The starting design is a 120-residue nanobody that sits against the β-sheet of small ribosomal subunit protein bS6, from an unclassified Chloroflexota bacterium.

Target: MANRPYELMYLIQPGADEERLGAVSERIQSTITSLGGAVQKVVPPVRRRLAYEIGRHREGQYQVMEFTLPTEQARELDRTIKLTEDILRHLVVRRDGSKKEG

Starting design: QLQLVESGGGLVQAGGSLRLSCTASGRALYWGWFRQGPGKEREFVARIFVFTDVTYYADSVKGRFTISRDNAKNTLYLQMNSLKSEDTAVYYCAAVDIGGTVDEGDFPSWGKGTRVTVSS

Backbone model:
């Protein structure tokens, strides 16, 4: 089972305080490691005005993680993130998949 | 699925500049530029997460290329400065309109590409 490099980007509702942001981040990191991955980098969250409204929010807090994960586990990670109440939007990107000839 | 149309490619001398455009049929959540040089595999160039305008660049283009967007026009741009012969490639726009999981080499929407040729 080869671990592949991934990038997770996610947007958190603006009302989450520092403690809540940390709890969400730690839950995601723990999920990655429990699925056989490894967290490589956690970029500090940045508050941003949104390009368009999501729900009733015109801003949010953006965070990026870089990690490795067995490819077959990406769907389960995605599912866990979708169930996290504070996360408005997310995207999990496998970084080296673009190198292959079809 | 978004329809993506690139434009702005052409022939340019080394050291020159060129601006690529990609117009999408709808809003993209995450999109970027990839390129495929002669006899090479397609590679990442630059990408942007639209909600926050956070950008990422391949090391080979950092400081020379700038990705940007115009949400009102559903358009993504790539400003390419200080062009080198190794930048010669077909440049592709790729996008995701819904969150989830995506492979860089397997985005759900791709343009047909626009050719950039950098002459020495």
């Amino acid at each position: 089972m080869a671990n592949r490099p991934y990038e997770l980007m996610y947007l958190i509702q603006p009302g989450a305080d520092e403690e809540r942001l940390g709890a969400v981040s730690e839950r995601i990191q723990s999920t990655i490691t429990s699925l056989g991955g490894a967290v490589q980098k956690v970029v500090p969250p940045v508050r941003r005005r949104l390009a368009y409204e999501i729900g009733r929010h015109r801003e949010g807090q953006y965070q990026v993680m870089e990690f490795t994960l067995p490819t077959e586990q990406a769907r389960e990670l995605d599912r866990t993130i979708k169930l996290t109440e504070d996360i408005l939007r997310h995207l999990v990107v496998r970084r080296d998949g673009s190198k292959k000839e079809g | 699925q978004l329809q993506l149309v690139e434009s702005g490619g052409g022939l340019v001398q080394a050291g020159g500049s060129l601006r690529l455009s990609c117009t999408a049929s709808g809003r993209a959540l995450y999109w970027g530029w990839f390129r495929q040089g002669p006899g090479k595999e397609r590679e990442f160039v630059a990408r942007i997460f639209v909600f926050t305008d956070v950008t990422y660049y391949a090391d080979s283009v950092k400081g020379r290329f700038t990705i940007s967007r115009d949400n009102a026009k559903n358009t993504l741009y790539l400003q390419m400065n200080s062009l080198k012969s190794e930048d010669t490639a077909v440049y592709y726009c790729a996008a995701v309109d819904i969150g989830g999981t995506v492979d860089e080499g397997d985005f759900p929407s791709w343009g047909k590409g626009t050719r950039v040729t950098v002459s020495s």

Numbering runs sequentially along each chain, without an antibody scheme. Binder Gly100, Val102 and Glu104 pair backbone to backbone with the target strand from His90 to Arg94, while binder Tyr30, Phe49 and Phe51 cover a largely hydrophobic patch alongside. Every structure and outcome here is computed; nothing is measured.

Does F49G/D103S/E104R/G105N make this a better binder? Phe49 rests on target Met9 and Tyr62, Asp103 forms a salt bridge with target Arg94, Glu104 meets target Arg94 and Arg95, and Gly105 has no steady partner.

Prediction: No, a worse one, and the start remains the running best. The variant cannot be placed reliably. Losing a ring and two acids near target arginines could both matter.

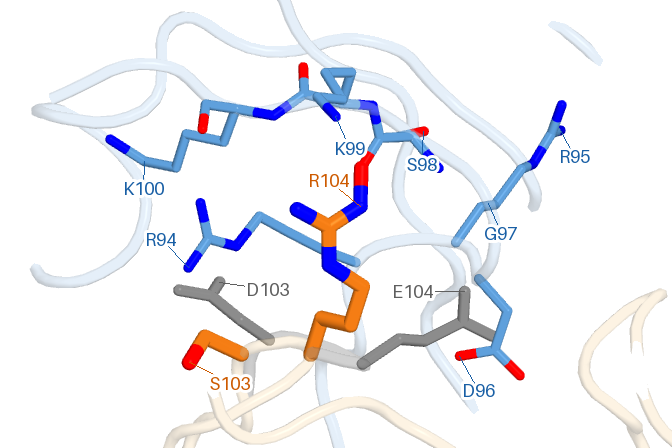
E104R and D103S near target Arg94 and Arg95, with old side chains gray, new ones orange and target residues blue. Only one of the repeated predictions is pictured each time, with dashes for its possible hydrogen bonds; the description keeps to bonds found in a majority of the models.

In which direction does Y30F/V50E push binding? Tyr30 covers target Met9, Leu91 and Val93, and Val50 grazes target Ala51.

Prediction: Nowhere; it stays about level. Phe30 loses target Met9, while Glu50 and Tyr56 gain hydrogen bonds to target Tyr52 and Glu7, respectively. Gains and losses may cancel.

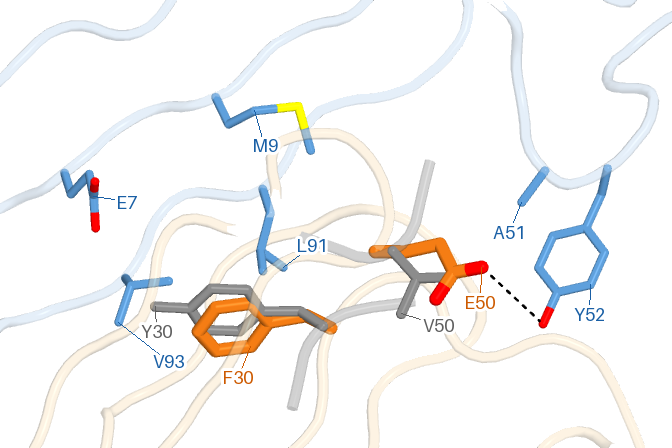
Y30F/V50E with target Met9, Tyr52, Leu91 and Val93.

Should F51G go into the affinity-maturation round? Phe51 nestles among target Leu11, Tyr52, Ile54 and Arg89.

Prediction: Optional; modelled binding seems unaffected. Gly51 only brushes target Arg49, and the contacts do not explain why losing the ring costs so little.

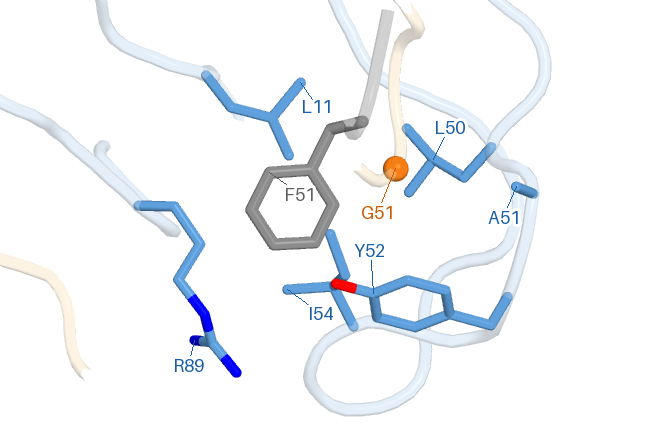
F51G among target Leu11, Tyr52, Ile54 and Arg89.

Would you expect Y30S/V50I to destabilise the complex? It removes the ring lying on target Met9, Leu91 and Val93 and enlarges the valine beside target Ala51.

Prediction: No, stability likely stays the same. Ser30 hardly reaches target Leu91, but the binder shifts, bringing Leu29 onto that residue and Ile50 and Asn71 onto target Tyr52, which may compensate.

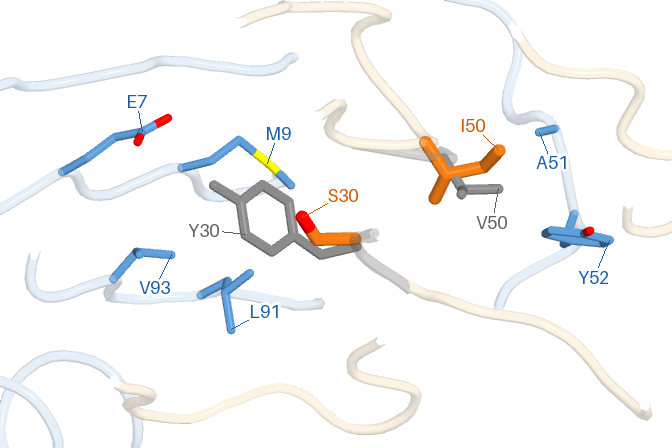
Y30S/V50I with target Met9, Tyr52 and Leu91.

Does T101V improve the binder? Thr101 leans on target Val92.

Prediction: Yes, it does, and this becomes the running best. Val101 keeps that contact and adds Ala74 and Asp78 on the target helix. Leu29 gains target Leu91, though Gly100 loses its bond to target His90. A methyl in place of the hydroxyl probably fits better between helix and strand.

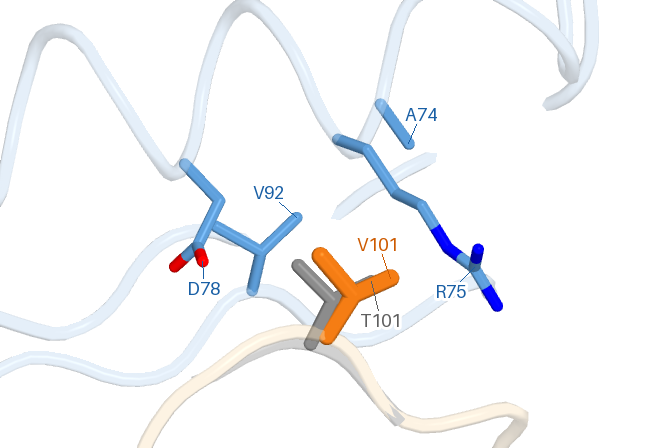
T101V with target Ala74, Asp78 and Val92.

Which way does F51Y push binding? Phe51 now touches target Leu11, Leu50, Tyr52, Ile54 and Arg89.

Prediction: Upward, and the replacement is kept. Tyr51 retains all but target Leu50, hydrogen-bonds to target Arg89 and pairs its backbone with target Ala51. Tyrosine seems to suit a hydrophobic pocket with a polar rim.

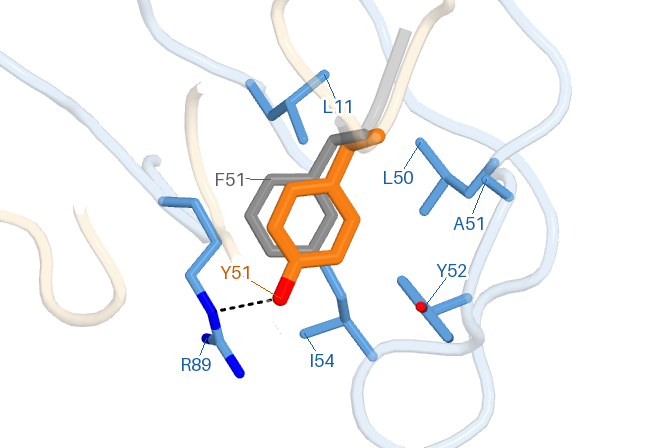
F51Y with target Leu11, Ala51, Tyr52 and Arg89.

Does Y30F/F49M/Y56W/V101E belong in the maturation round? Tyr30 covers target Met9, Leu91 and Val93, and Phe49 target Met9, Leu11 and Tyr62. Tyr56 hydrogen-bonds to target Glu7, and Val101 touches target Ala74, Asp78 and Val92.

Prediction: No; it seems to undermine binding. Phe30 keeps its partners, Met49 holds only target Tyr62, and Trp56 moves to target Arg95. Glu101 forms a salt bridge with target Lys82 but lies near the like-charged target Asp78. The binder shifts and loses strand pairing at Gly100 and Val102, a plausible cost that no single replacement can be blamed for.

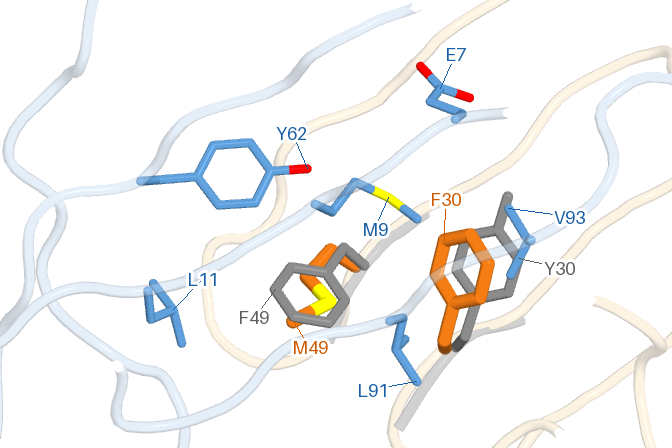
Y30F and F49M with target Met9, Tyr62 and Leu91.

Would G99S/D103G destabilise the complex? Gly99 skims target His90 and Leu91, and Asp103 pairs its charge with target Arg94.

Prediction: No, the complex is likely stabilised, and both replacements carry forward. Ser99 has no steady partner and Gly103 grazes target Arg75. The binder resettles, with Tyr30 hydrogen-bonding to target Glu7 and Phe34 reaching target Asp96 and Gly97, although Val101 leaves the helix and Gly100 loses its backbone bond. The gain may come from this repositioning.

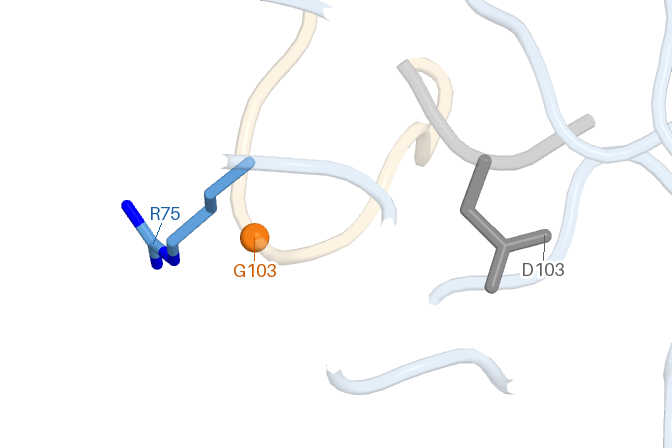
D103G near target Arg75, with the old binder laid onto the new pose.

Does I98E make a better binder? Ile98 only just reaches target Arg89.

Prediction: No, it is about the same. Glu98 makes equally faint contact, apparently too little for the opposite charges to pay off.

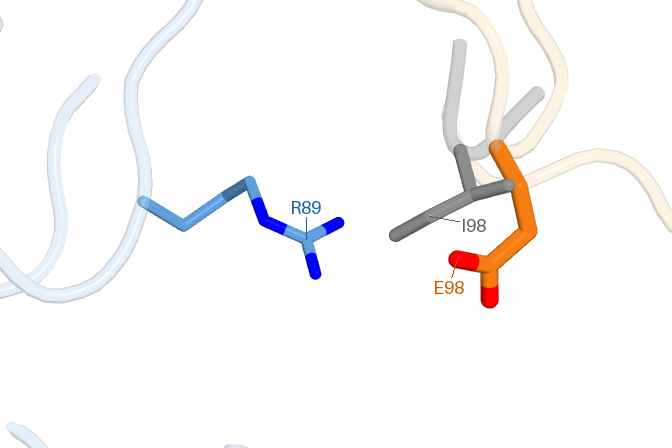
I98E beside target Arg89.

In which direction does P108D move binding? Pro108 has no lasting contact with the target.

Prediction: Steeply downward. Asp108 has none either, but the binder shifts: Tyr30 loses target Glu7 and Phe34 loses target Asp96 and Gly97, while Leu29 gains target Arg89 and Ser99 target His90. Proline may brace the binding loop, though the contacts cannot establish this.

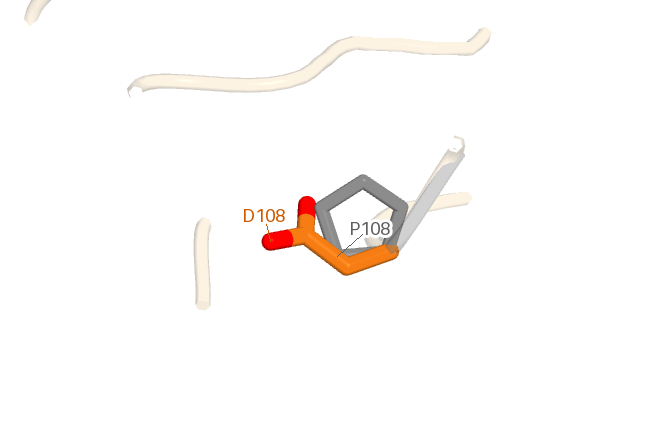
P108D, with the old binder laid onto the new pose and no target residue near enough to draw.

Should W31M/D53G/D97A/G105N go forward for maturation? Of these four binder residues, only Gly105 steadily engages the target, through a backbone hydrogen bond with its Arg94.

Prediction: Yes; it seems to boost binding and becomes the running best. None of the new residues holds a steady contact, so the effect is probably indirect. In a shifted pose, Leu29 meets target Arg89 and Leu91 and Arg69 hydrogen-bonds to target Tyr52, while Tyr30 gives up target Glu7 and Val93.

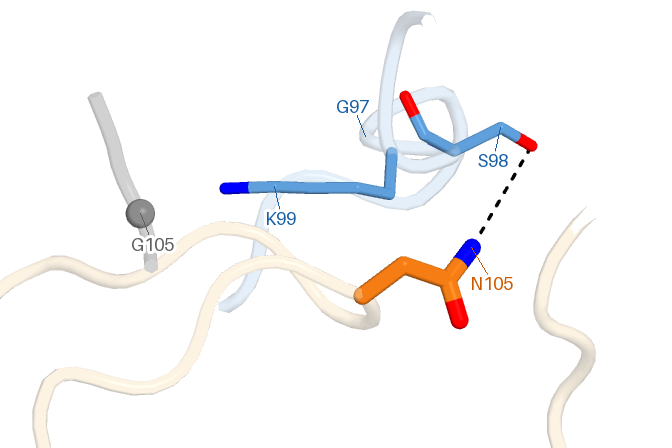
G105N near target Gly97, Ser98 and Lys99, with the old binder laid onto the new pose.

Would you expect V102I to unsettle the complex? Val102 lies on target Leu91 and Val93 and pairs its backbone with target Val92 and Arg94.

Prediction: No, stability is likely unchanged. Ile102 reproduces every contact, suggesting that either β-branched side chain suits this strand.

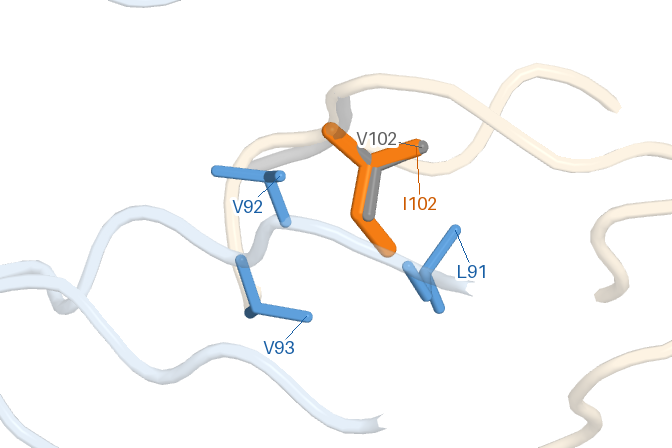
V102I against target Leu91, Val92 and Val93.

Is the binder better with Y30V/V50W/Y56H/N105Q? Tyr30 touches target Met9 and Leu91, Val50 touches target Tyr52, Tyr56 hydrogen-bonds to target Glu7, and Asn105 has no regular partner.

Prediction: No, it is worse. Val30 keeps only target Leu91, and His56 trades target Glu7 for Arg95. Trp50 and Gln105 add hydrogen bonds to target Tyr52 and Asp96, but Phe49 leaves target Tyr62. The losses may outweigh the new bonds.

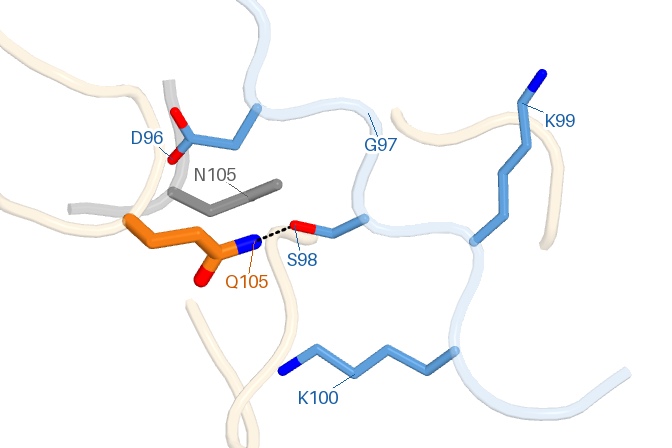
N105Q near target Asp96 and Gly97.

Where does G100V push binding? Gly100 shares a backbone hydrogen bond with target Val92.

Prediction: Nowhere; it stays put. Val100 keeps the bond and adds nothing, so the backbone appears to do the work here.

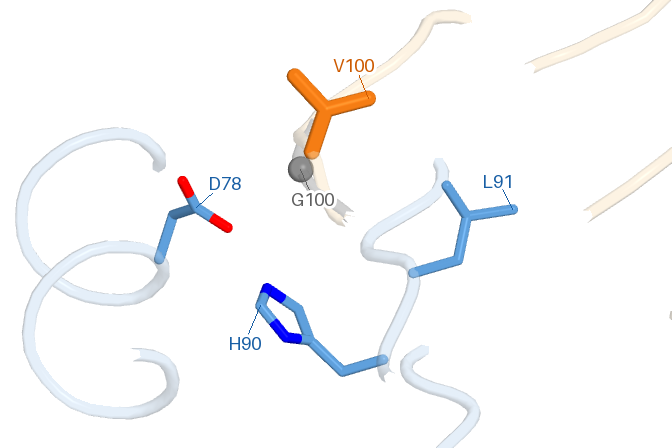
G100V with target Asp78, His90 and Leu91.

Should Y51N/V101D/E104Y/N105G enter the maturation round? Tyr51 sits among target Leu11, Leu50, Tyr52 and Ile54, and Val101 again touches target Ala74, Asp78 and Val92. Glu104 bonds to the backbone of target Arg94 and forms a salt bridge with target Arg95; Asn105 is unengaged.

Prediction: No; it seems to undermine binding severely. Asn51 hydrogen-bonds to the target loop but loses target Leu11 and Ile54. As the binder shifts, Asp101 disengages, Tyr104 moves onto the helix and Gly105 pairs with the strand. Lost hydrophobic packing and repulsion from target Asp78 are both plausible causes.

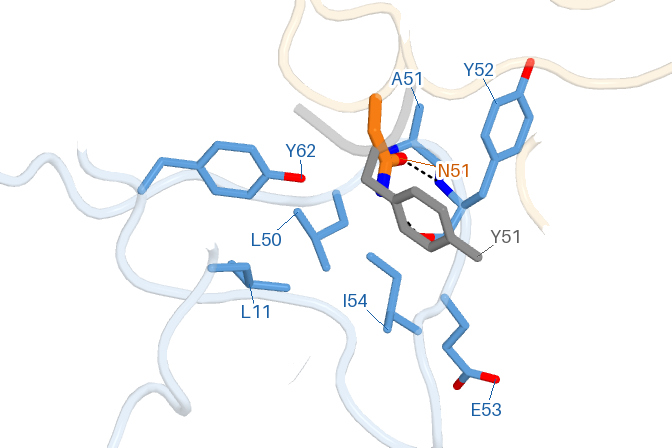
Y51N with target Leu50, Ala51 and Tyr52.

Would Y51W destabilise the complex? Tyr51 contacts target Leu11, Leu50, Tyr52 and Ile54, with a backbone bond to target Ala51.

Prediction: Yes, it likely would. Trp51 keeps the bond but exchanges target Leu50 and Tyr52 for Met9 and Arg89. Tyr30 loses target Met9 and Phe49 loses target Tyr62, suggesting that the larger ring displaces its neighbours.

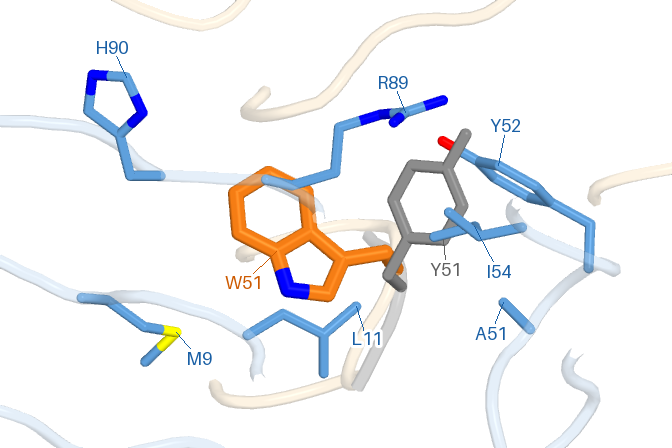
Y51W with target Met9, Leu11, Ile54 and Arg89.

Does V54I make a better binder? Binder Val54 rests against target Tyr62.

Prediction: No, it is much the same. The isoleucine keeps that contact and Phe49 gains target Leu11, so the extra carbon seems merely tolerated.

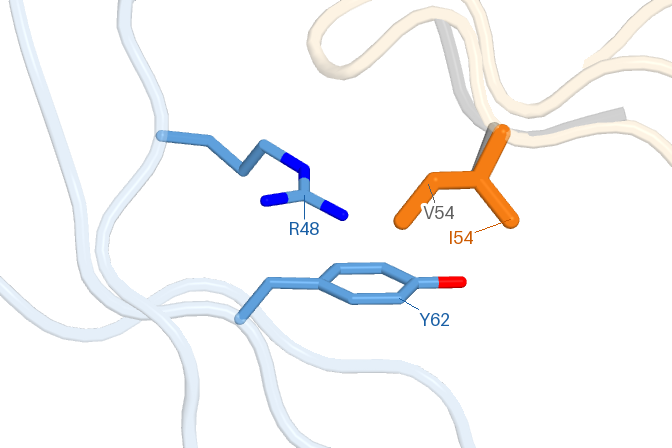
V54I beside target Arg48 and Tyr62.

In which direction does F49I/S99D/V102L/D106Y push binding? Phe49 touches target Tyr62, Ser99 hydrogen-bonds to the backbone of target His90, Val102 grips the target strand from Leu91 to Arg94, and Asp106 has no steady partner.

Prediction: Sharply downward. No dependable pose emerges, so the cause is uncertain. Leucine favors strands less than valine does, and removing the Phe49 ring may also hurt.

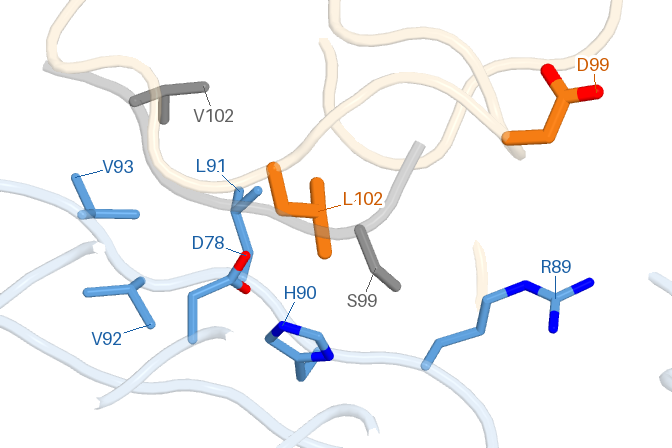
V102L and S99D near target His90, Leu91 and Val93, with the variant laid onto the earlier design's pose.

The best design overall carries W31M/F51Y/D53G/D97A/G99S/T101V/D103G/G105N. It has a confidently modelled interface and is predicted to bind far better than the start.

Final design: QLQLVESGGGLVQAGGSLRLSCTASGRALYMGWFRQGPGKEREFVARIFVYTGVTYYADSVKGRFTISRDNAKNTLYLQMNSLKSEDTAVYYCAAVAISGVVGENDFPSWGKGTRVTVSS

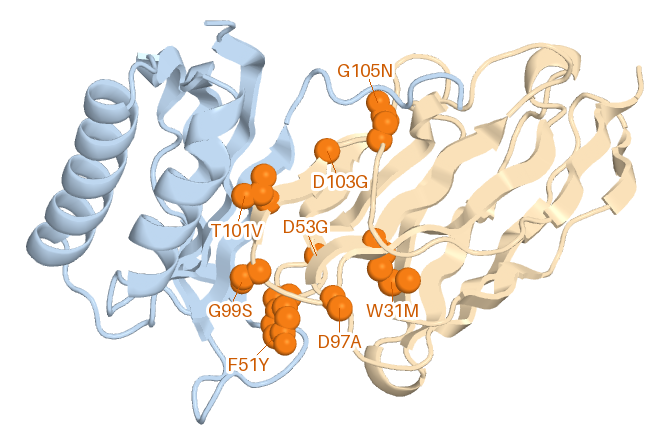
The final complex, with the target pale blue, the binder pale orange and side chains that differ from the start as orange spheres.

What does this target want from a binder? The predictions favor backbone pairing with its strand through binder positions 100, 102 and 104, with valine at 101 facing the helix and valine or isoleucine at 102. They favor tyrosine at binder position 51, between target Leu11 and the loop around target Tyr52, over phenylalanine, glycine or tryptophan. Binder positions 30, 50, 54, 98 and 100 allow some variation, and the Asp103 salt bridge appears dispensable.

They argue against tryptophan at 51 and strongly against aspartate in place of Pro108. Acids at 101 and the removal of Phe49 also look unfavorable, although that evidence comes only from combined replacements.